The target is a lipocalin/cytosolic fatty-acid binding domain-containing protein from Clupeocephala.

Target sequence: MLLAVAVLCSVVLWTHSFNSTDIQPQADFDLEKFTGEWYRVGFAYDDPVVIKYKSKMLISRGHLIANENGGANLTMWTMNSQKTCDISSYVYEKTEVPGAFTYFSQRHKIEKDITVVESNYTDYGVVLKYKNMNKEYSQLALYGRKPELRPEVVEHFRSFALSIGFSEEAIITPAIVDPCPLPEPSNMTELLD

Starting antibody Fv, numbered sequentially along each chain: VH: QVQLQQSGPRLVRPSQTLSLTCAISGDSITSYSNSWSWIRQSPSRGLEWLGRTLYREKWWNDYAVSVKSRITVNPDTSRNQFTLQLNSVTPEDTALYYCARADELIFLDSQFFAYWGQGTLVTVSS VL: QSALTQPASVSGSPGQSITISCTGTSSDVGRYSRFSWYQQHPDKAPKVLLYETFIRASGVSSRFSGSKSGNTASLTISGLQAEDQADYHCSSDLDDGIDVFGGGTKLTVL

Here is the predicted structure of the unmutated complex.
Amino acid sequence: MLLAVAVLCSVVLWTHSFNSTDIQPQADFDLEKFTGEWYRVGFAYDDPVVIKYKSKMLISRGHLIANENGGANLTMWTMNSQKTCDISSYVYEKTEVPGAFTYFSQRHKIEKDITVVESNYTDYGVVLKYKNMNKEYSQLALYGRKPELRPEVVEHFRSFALSIGFSEEAIITPAIVDPCPLPEPSNMTELLD
Amino acid sequence: QVQLQQSGPRLVRPSQTLSLTCAISGDSITSYSNSWSWIRQSPSRGLEWLGRTLYREKWWNDYAVSVKSRITVNPDTSRNQFTLQLNSVTPEDTALYYCARADELIFLDSQFFAYWGQGTLVTVSS
Amino acid sequence: QSALTQPASVSGSPGQSITISCTGTSSDVGRYSRFSWYQQHPDKAPKVLLYETFIRASGVSSRFSGSKSGNTASLTISGLQAEDQADYHCSSDLDDGIDVFGGGTKLTVL
């Protein structure tokens, strides 16, 4: 009786919605090839708050720069429904594993693991953002070099998201709209300051 | 239903410590997606965020620069409440004090104050 | 001084639309990118209207809408009603967990 109860409790403790710590970065990841412009054309979130707003989420544009410490600086521009752009900046610190980075949110006091799961560098990339905390929140993102990707790539992303534990309702492919404009090249230098 | 109930003295003399308590019902002070703030309001400065406490594997605090040297926000998990202590008060600290729960939008890297206490008017005078 | 500037007062007649502005005082990238708005009736605590600049909180009428241009956010109230007479506060956060509020705007419904 005690043994059966202990087994049931252990099974419950081992069954969580997904385990992103087992997902490895792409072999032989090359950060320099991964730099430049990306559009986030699909994503999956397991945060109930984010799922609530999925109909208001639009395509984001990102610019990734390799920094001198072997990490990456990411700037994201997200078009809101009022045709203006929200700007977010991230500094991804490298780890001992190529394609694996970390990010710490000062606002939320949360460390996130960033894993580039796969990319052919020239067309698409799949990135997992896993929150290393007691309550696990994750984002799986599909990036394209163009704002529109081939349907088979999008379907591959959807199947992968499901396979690692995201629900169908958590998978979001935003409506295709004109992306946020990037500043002129001289203004990009000012943004880095 | 989440409710924040404030208590504490309404009159404090200059140089003393202002101390207020916010009791939480309908939620836990260790709730992962929330943080707990003190905000005050005066005619001259409007609403002024003072500081917060939040639990993320351990307790964290953030304080406004204007009061950082004098403020402490302490959680009490056993009573499901948090306190404000503001040391060395002056008449400039006379205000209506609110506690508030911020709903954290972790993936959007933002927050907003969804729940507020009833307010406590604290007068600092001799 | 508040880091977010709001007009001290605005007024409108029933049925009209009014707009309240909220401007950040810094041009730094990433600051004042996302705004929240709060309504406060006399002797009441503030109540959240909008967050993420334009997302309405639960139970908030579609007469309230938000927008921004650069580091200036705007709250628009359409179909103005007598019960809209209140103080309106904007807020934004600095990216280090510190929050700031505007000075507040008193809306009078004539």

All structures and outcomes here come from computational prediction, not from an assay.

## Round 1

Heavy-chain Leu54 rests against target Lys109, while Glu104 and the Ser110 backbone hydrogen-bond to target His108. What does heavy-chain L54M+E104K+S110D do to affinity?

It sharply lowers predicted affinity, so the starting design remains the parent sequence. No reliable pose emerges. Reversing the charge at 104 may be costly beside the target's basic loop, but no substitution is isolated.

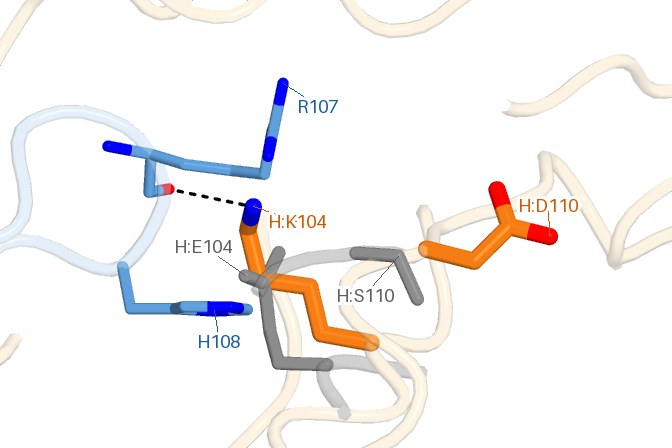
Heavy-chain E104K+S110D near target Arg107 and His108, with old side chains gray, new ones orange and target residues blue. The close-ups each come from a single predicted structure, whose polar contacts are dashed; the description keeps to bonds found in a majority of the models.

## Round 2

Heavy-chain Trp60 contacts target Phe104 and Lys109. Light-chain Ser33 has no steady partner, and Asp95 grazes target Gln106 and Arg107. Could heavy-chain W60Y with light-chain S33Q+D95P give a tighter hold?

Yes, the predicted hold is tighter, and all three carry forward. Tyr60 keeps the same partners, Gln33 meets target Asp86 and Ile87 and hydrogen-bonds to the latter's backbone, and Pro95 bonds backbone to backbone with target Arg107. These additions may outweigh light-chain Asp93's lost salt bridge to that arginine.

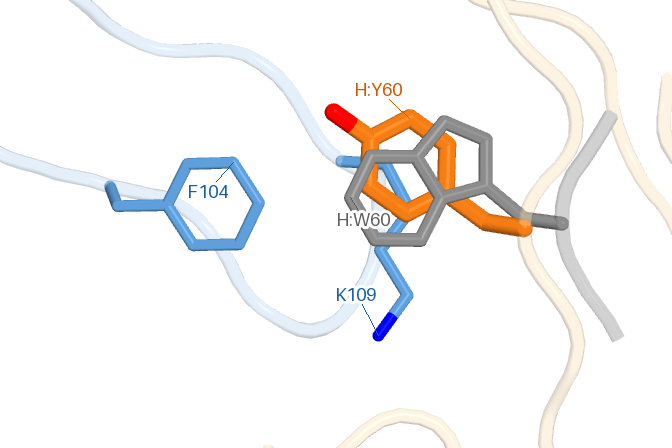
Heavy-chain W60Y beside target Phe104 and Lys109.

## Round 3

Heavy-chain Tyr32 touches target Met133 and Asn134, Tyr60 touches target Phe104 and Lys109, and light-chain Ile55 meets target Tyr53 and Lys56. Does heavy-chain Y32S+Y60W with light-chain I55F bind more tightly or more loosely?

Neither; predicted binding is similar, and the parent sequence stays. Ser32 and Phe55 make no lasting contact, while Trp60 keeps tyrosine's partners, suggesting that either ring serves there.

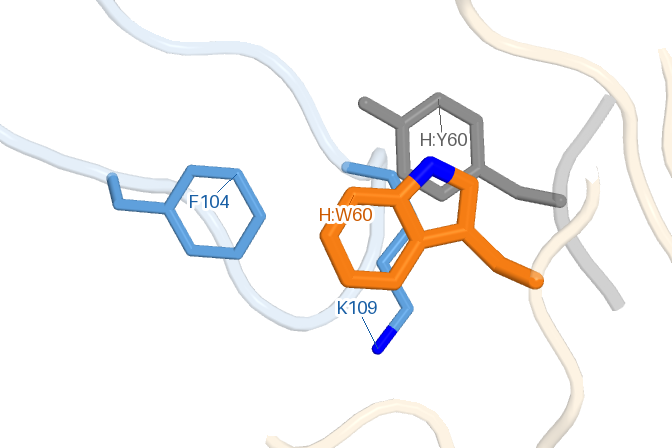
Heavy-chain Y60W beside target Phe104 and Lys109.

## Round 4

Heavy-chain Glu57 lies against target Met133, and Phe107 against target Tyr45 and Met57. What does heavy-chain E57V+F107R do to affinity?

Nothing meaningful; predicted affinity holds steady, and neither is kept. Val57 only brushes target Met133. The new arginine contacts target Tyr45 and forms a salt bridge with Asp47, perhaps offsetting lost packing.

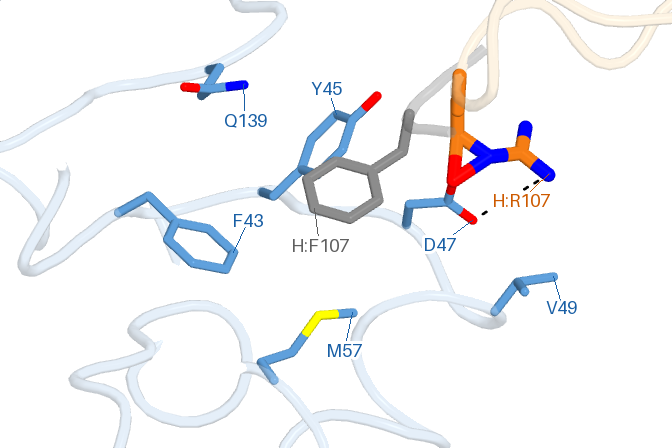
Heavy-chain F107R near target Tyr45, Asp47 and Met57.

## Round 5

Heavy-chain Tyr60 contacts target Phe104 and Lys109, and heavy-chain Phe107 contacts target Tyr45 and Met57. Light-chain Asp99 pairs with target Arg107. Could heavy-chain Y60H+F107Y with light-chain D99N tighten the hold?

No, the modelled hold stays similar, and the parent sequence stands. His60 touches only target Lys109, and Tyr107 shifts to target Asp47, Val50 and Tyr137. Asn99 loses the salt bridge, but heavy-chain Asp109 gains one to the same arginine, possibly compensating.

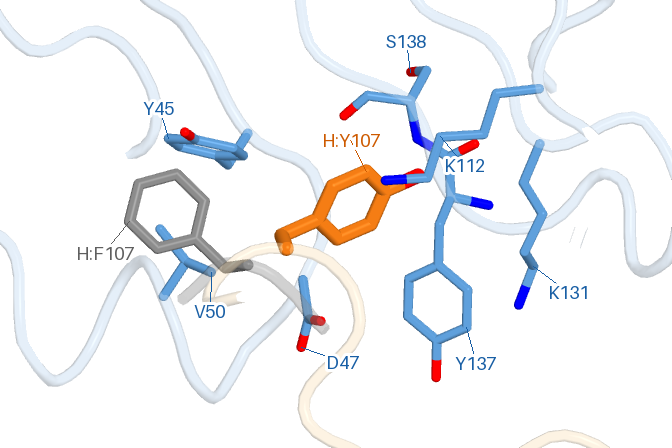
Heavy-chain F107Y near target Asp47, Val50 and Tyr137.

## Round 6

Light-chain Gly30 scarcely reaches target Ile87. Does light-chain G30R bind more tightly or more loosely than the parent sequence?

More tightly, by prediction, and it carries forward. Arg30 lies against target Ile87 and hydrogen-bonds to Ser89. Its long side chain probably spans a gap to this strand that glycine cannot fill.

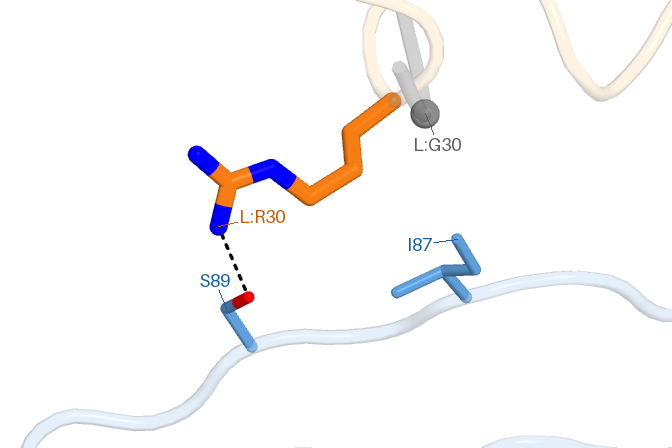
Light-chain G30R beside target Ile87 and Ser89.

## Round 7

Light-chain Pro95 and Gly97 now only skim target Gln106 and Arg107. What does light-chain P95S+G97Y do to affinity?

Computed affinity hardly moves, so neither is adopted. Tyr97 contacts both target residues, and Ser95 makes a backbone hydrogen bond to the arginine. Light-chain Leu94 and Ile98 lose theirs, suggesting an even exchange.

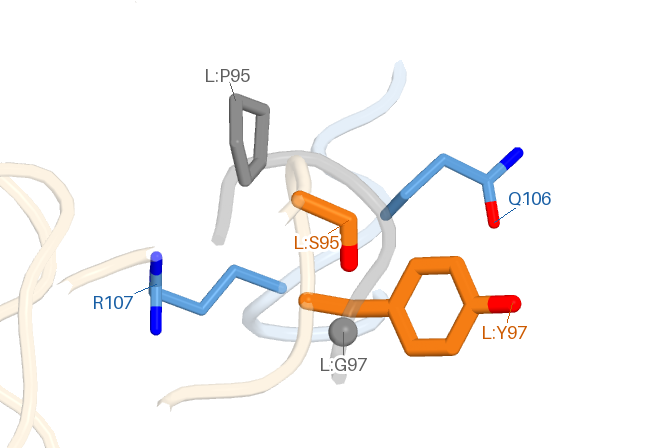
Light-chain P95S+G97Y beside target Gln106 and Arg107.

## Round 8

Light-chain Arg34 has no stable contact, and the Leu94 backbone hydrogen-bonds to target Arg107. Could light-chain R34K+L94D give a tighter hold?

Yes, a tighter hold is predicted, and both join the parent sequence. Lys34 meets target Asp86, while Asp94 keeps the backbone bond. Heavy-chain Asp109 gains a salt bridge to target Arg107, and heavy-chain Phe107 reaches target Phe43. Better charge matching may help, though neither substitution is tested alone.

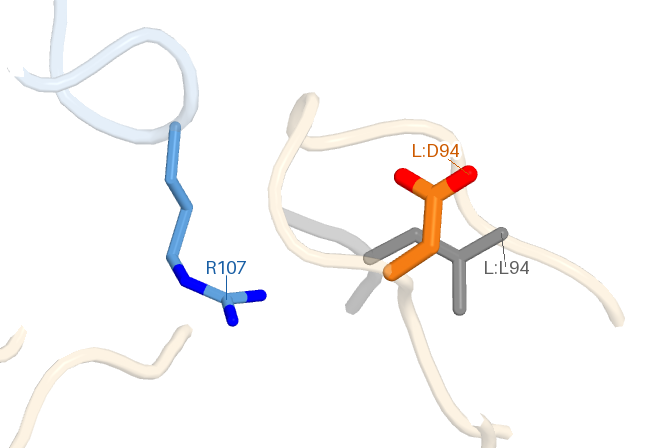
Light-chain L94D beside target Arg107.

## Round 9

Heavy-chain Phe107 sits among target Phe43, Tyr45, Val50 and Gln139. Does heavy-chain F107N bind more tightly or more loosely?

More loosely in the prediction, so phenylalanine stays. Asn107 hydrogen-bonds to target Tyr45, Asp47 and Lys131 but gives up the ring's other partners. Polar bonds from a small side chain apparently cannot replace bulk in this partly hydrophobic patch.

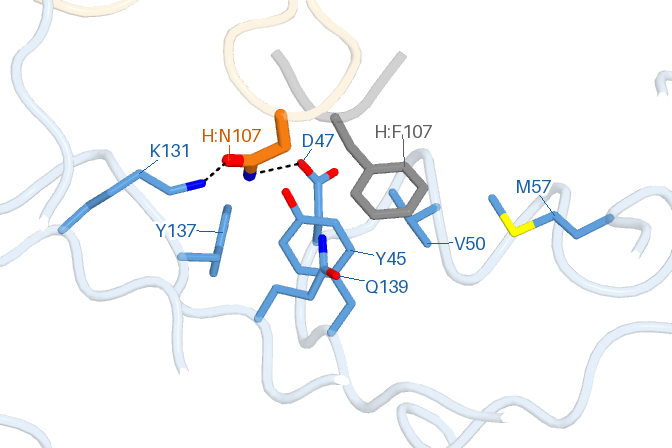
Heavy-chain F107N near target Tyr45, Asp47 and Lys131.

## Round 10

Heavy-chain Arg52 hydrogen-bonds to the backbone of target Arg107, close to the like-charged Lys109. Light-chain Phe54 touches target Asn80 and Gln82. What does heavy-chain R52G with light-chain F54W do to affinity?

It lowers predicted affinity, and both are dropped. Gly52 loses contact, while Trp54 meets target Lys56 and Gln82. The missing backbone bond is a plausible cause, though tryptophan may contribute.

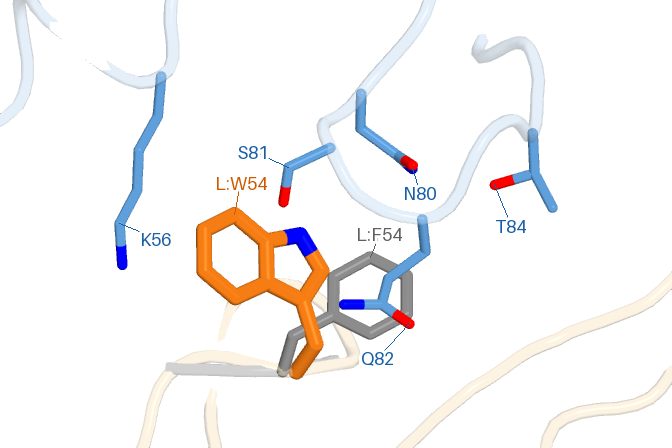
Light-chain F54W near target Lys56, Asn80 and Gln82.

## Round 11

Heavy-chain Arg56 bonds to the backbone of target His108 and leans on Lys109. Light-chain Asp93 and Pro95 hold target Arg107 by a salt bridge and a backbone bond, respectively. Could heavy-chain R56W with light-chain D93Q+P95E tighten the hold?

No, the predicted hold is far looser, and the parent sequence remains. With no dependable pose, the new contacts are unknown. Disturbing several links to one target loop may explain the loss.

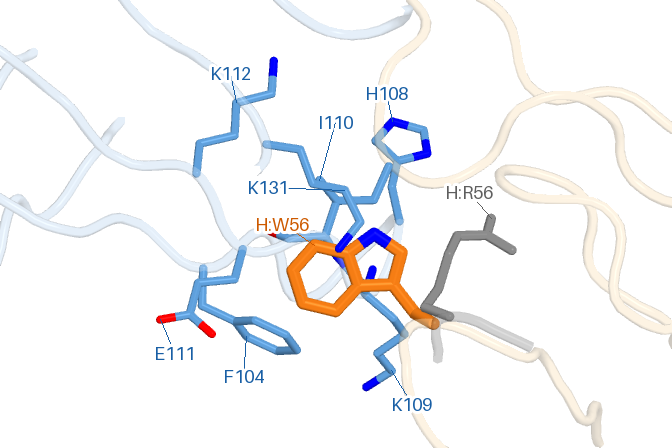
Heavy-chain R56W, laid onto the parent sequence's pose, near target His108 and Lys109.

## Round 12

Heavy-chain Glu104 hydrogen-bonds to target His108, and Phe107 contacts target Phe43, Tyr45, Val50 and Gln139. Does heavy-chain E104T+F107Y bind more tightly or more loosely?

More loosely, as modelled, so neither is kept. Thr104 touches target His108 without the hydrogen bond. Tyr107 leaves target Phe43 and Val50, bonding to target Asp46 and the Ser138 backbone. Round 5 tolerates tyrosine, which casts suspicion on threonine, although that parent sequence differs.

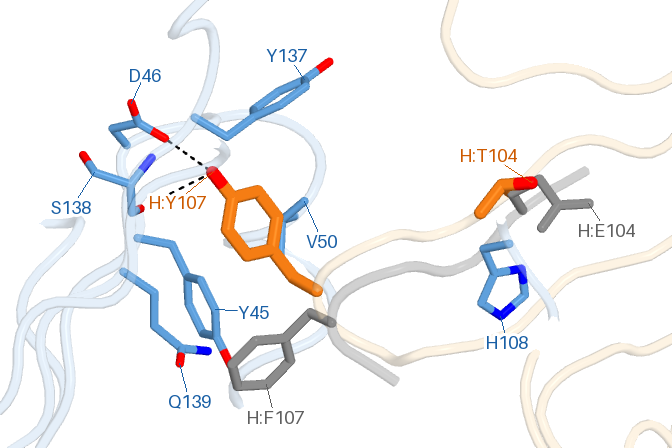
Heavy-chain E104T+F107Y near target Asp46, His108 and Ser138.

## Round 13

Heavy-chain Arg52 still bonds to target Arg107's backbone, near the positive Lys109. What does heavy-chain R52D do to affinity?

It greatly lowers computed affinity, so arginine stays. Although an acid might seem suited to the nearby lysine, Asp52 finds no steady partner. Arginine's reach and hydrogen bond probably matter more than any repulsion.

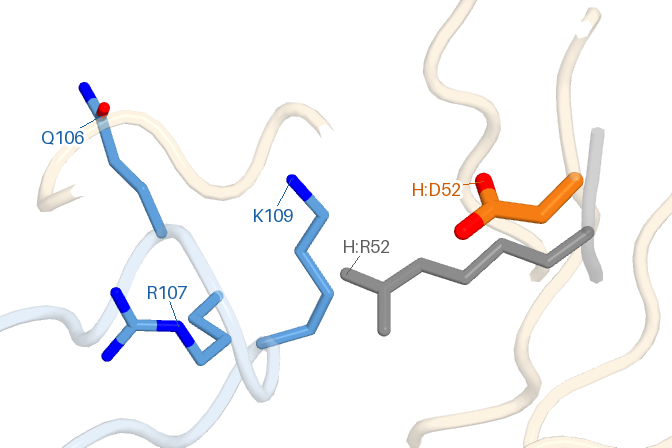
Heavy-chain R52D near target Gln106, Arg107 and Lys109.

## Round 14

Light-chain Phe54 rests on target Asn80 and Gln82. Could light-chain F54L give a tighter hold?

No, the expected hold is similar, and the parent sequence is unchanged. Leu54 touches the same residues, suggesting that this contact needs no aromatic ring.

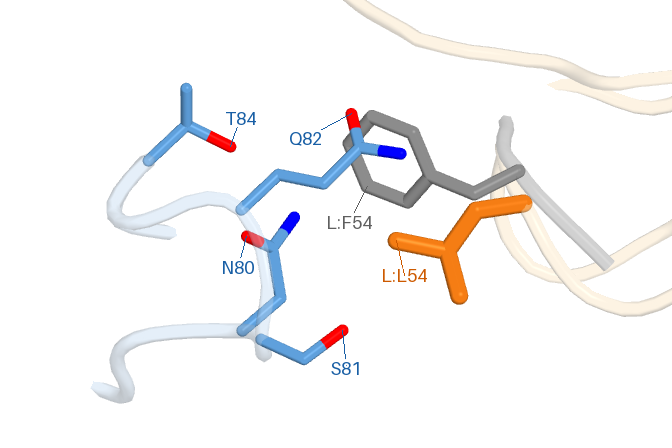
Light-chain F54L beside target Asn80 and Gln82.

## Round 15

Heavy-chain Tyr32 touches target Tyr137, Glu104 hydrogen-bonds to target His108, and Asp109 holds target Arg107 by a salt bridge and a backbone bond. Does heavy-chain Y32W+E104Q+D109W bind more tightly or more loosely?

Looser binding is predicted, and none carries forward. Trp32 adds contact with target Lys131, and Gln104 preserves its hydrogen bond. Trp109 reaches target Ser88 and keeps the backbone bond but forfeits the salt bridge, possibly the main cost.

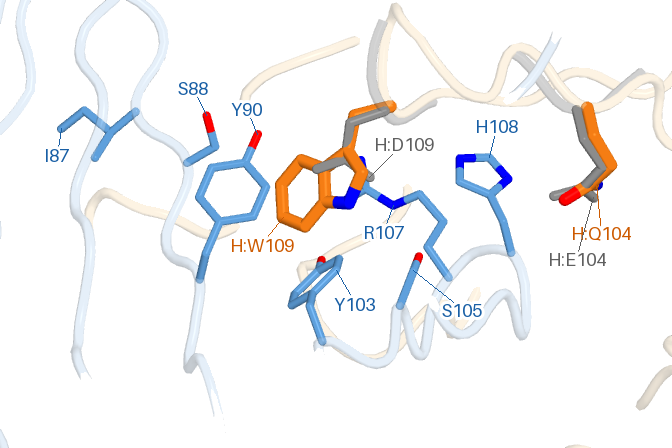
Heavy-chain E104Q+D109W near target Ser88, Arg107 and His108.

## Round 16

Heavy-chain Arg52 bonds to target Arg107's backbone, and Ile106 contacts target His108, Ile110 and Tyr137. Light-chain Gln33 touches target Asp86 and Ile87, bonding to the latter's backbone. What does heavy-chain R52D+I106S with light-chain Q33I do to affinity?

Predicted affinity falls steeply, and all are discarded. Asp52 loses contact, Ser106 retains only target His108, and Ile33 only target Asp86. R52D alone produces a large drop, so the others' cost is unclear.

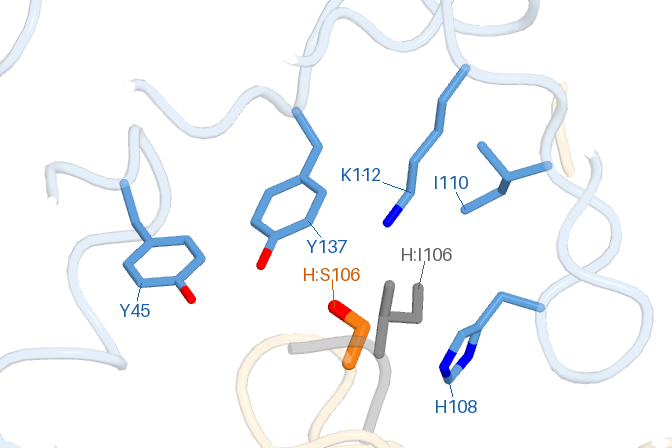
Heavy-chain I106S near target His108, Ile110 and Tyr137.

## What does this target want?

The best design comes from round 8. It carries heavy-chain W60Y and light-chain G30R+S33Q+R34K+L94D+D95P, and is predicted to bind far better than the start.

Its sequence: VH: QVQLQQSGPRLVRPSQTLSLTCAISGDSITSYSNSWSWIRQSPSRGLEWLGRTLYREKWYNDYAVSVKSRITVNPDTSRNQFTLQLNSVTPEDTALYYCARADELIFLDSQFFAYWGQGTLVTVSS VL: QSALTQPASVSGSPGQSITISCTGTSSDVRRYQKFSWYQQHPDKAPKVLLYETFIRASGVSSRFSGSKSGNTASLTISGLQAEDQADYHCSSDDPDGIDVFGGGTKLTVL

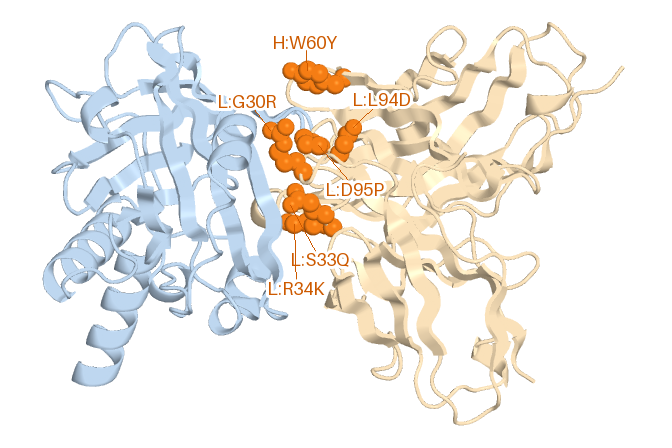
The final complex, with the target pale blue, the binder pale orange and side chains that differ from the start as orange spheres.

The predictions favor a binder that surrounds the target's Arg107–His108–Lys109 loop. Heavy-chain Arg52 and Arg56 donate hydrogen bonds to its backbone. Acids meet its side chains: heavy-chain Asp109 and light-chain Asp93 at the arginine, heavy-chain Glu104 at the histidine, and heavy-chain Asp62 at the lysine.

They also favor a bulky side chain at heavy-chain 107, with phenylalanine covering target Phe43, Tyr45 and Val50, and long polar side chains at light-chain 30, 33 and 34 along target Asp86 and Ile87. Single substitutions give the clearest support to heavy-chain Arg52 and Phe107 and light-chain Arg30, while light-chain 54 accepts leucine or phenylalanine.

The predictions argue against an acid at heavy-chain 52, against trading bulk for hydrogen bonds at heavy-chain 107, and, less certainly, against removing the acids at heavy-chain 104 and 109.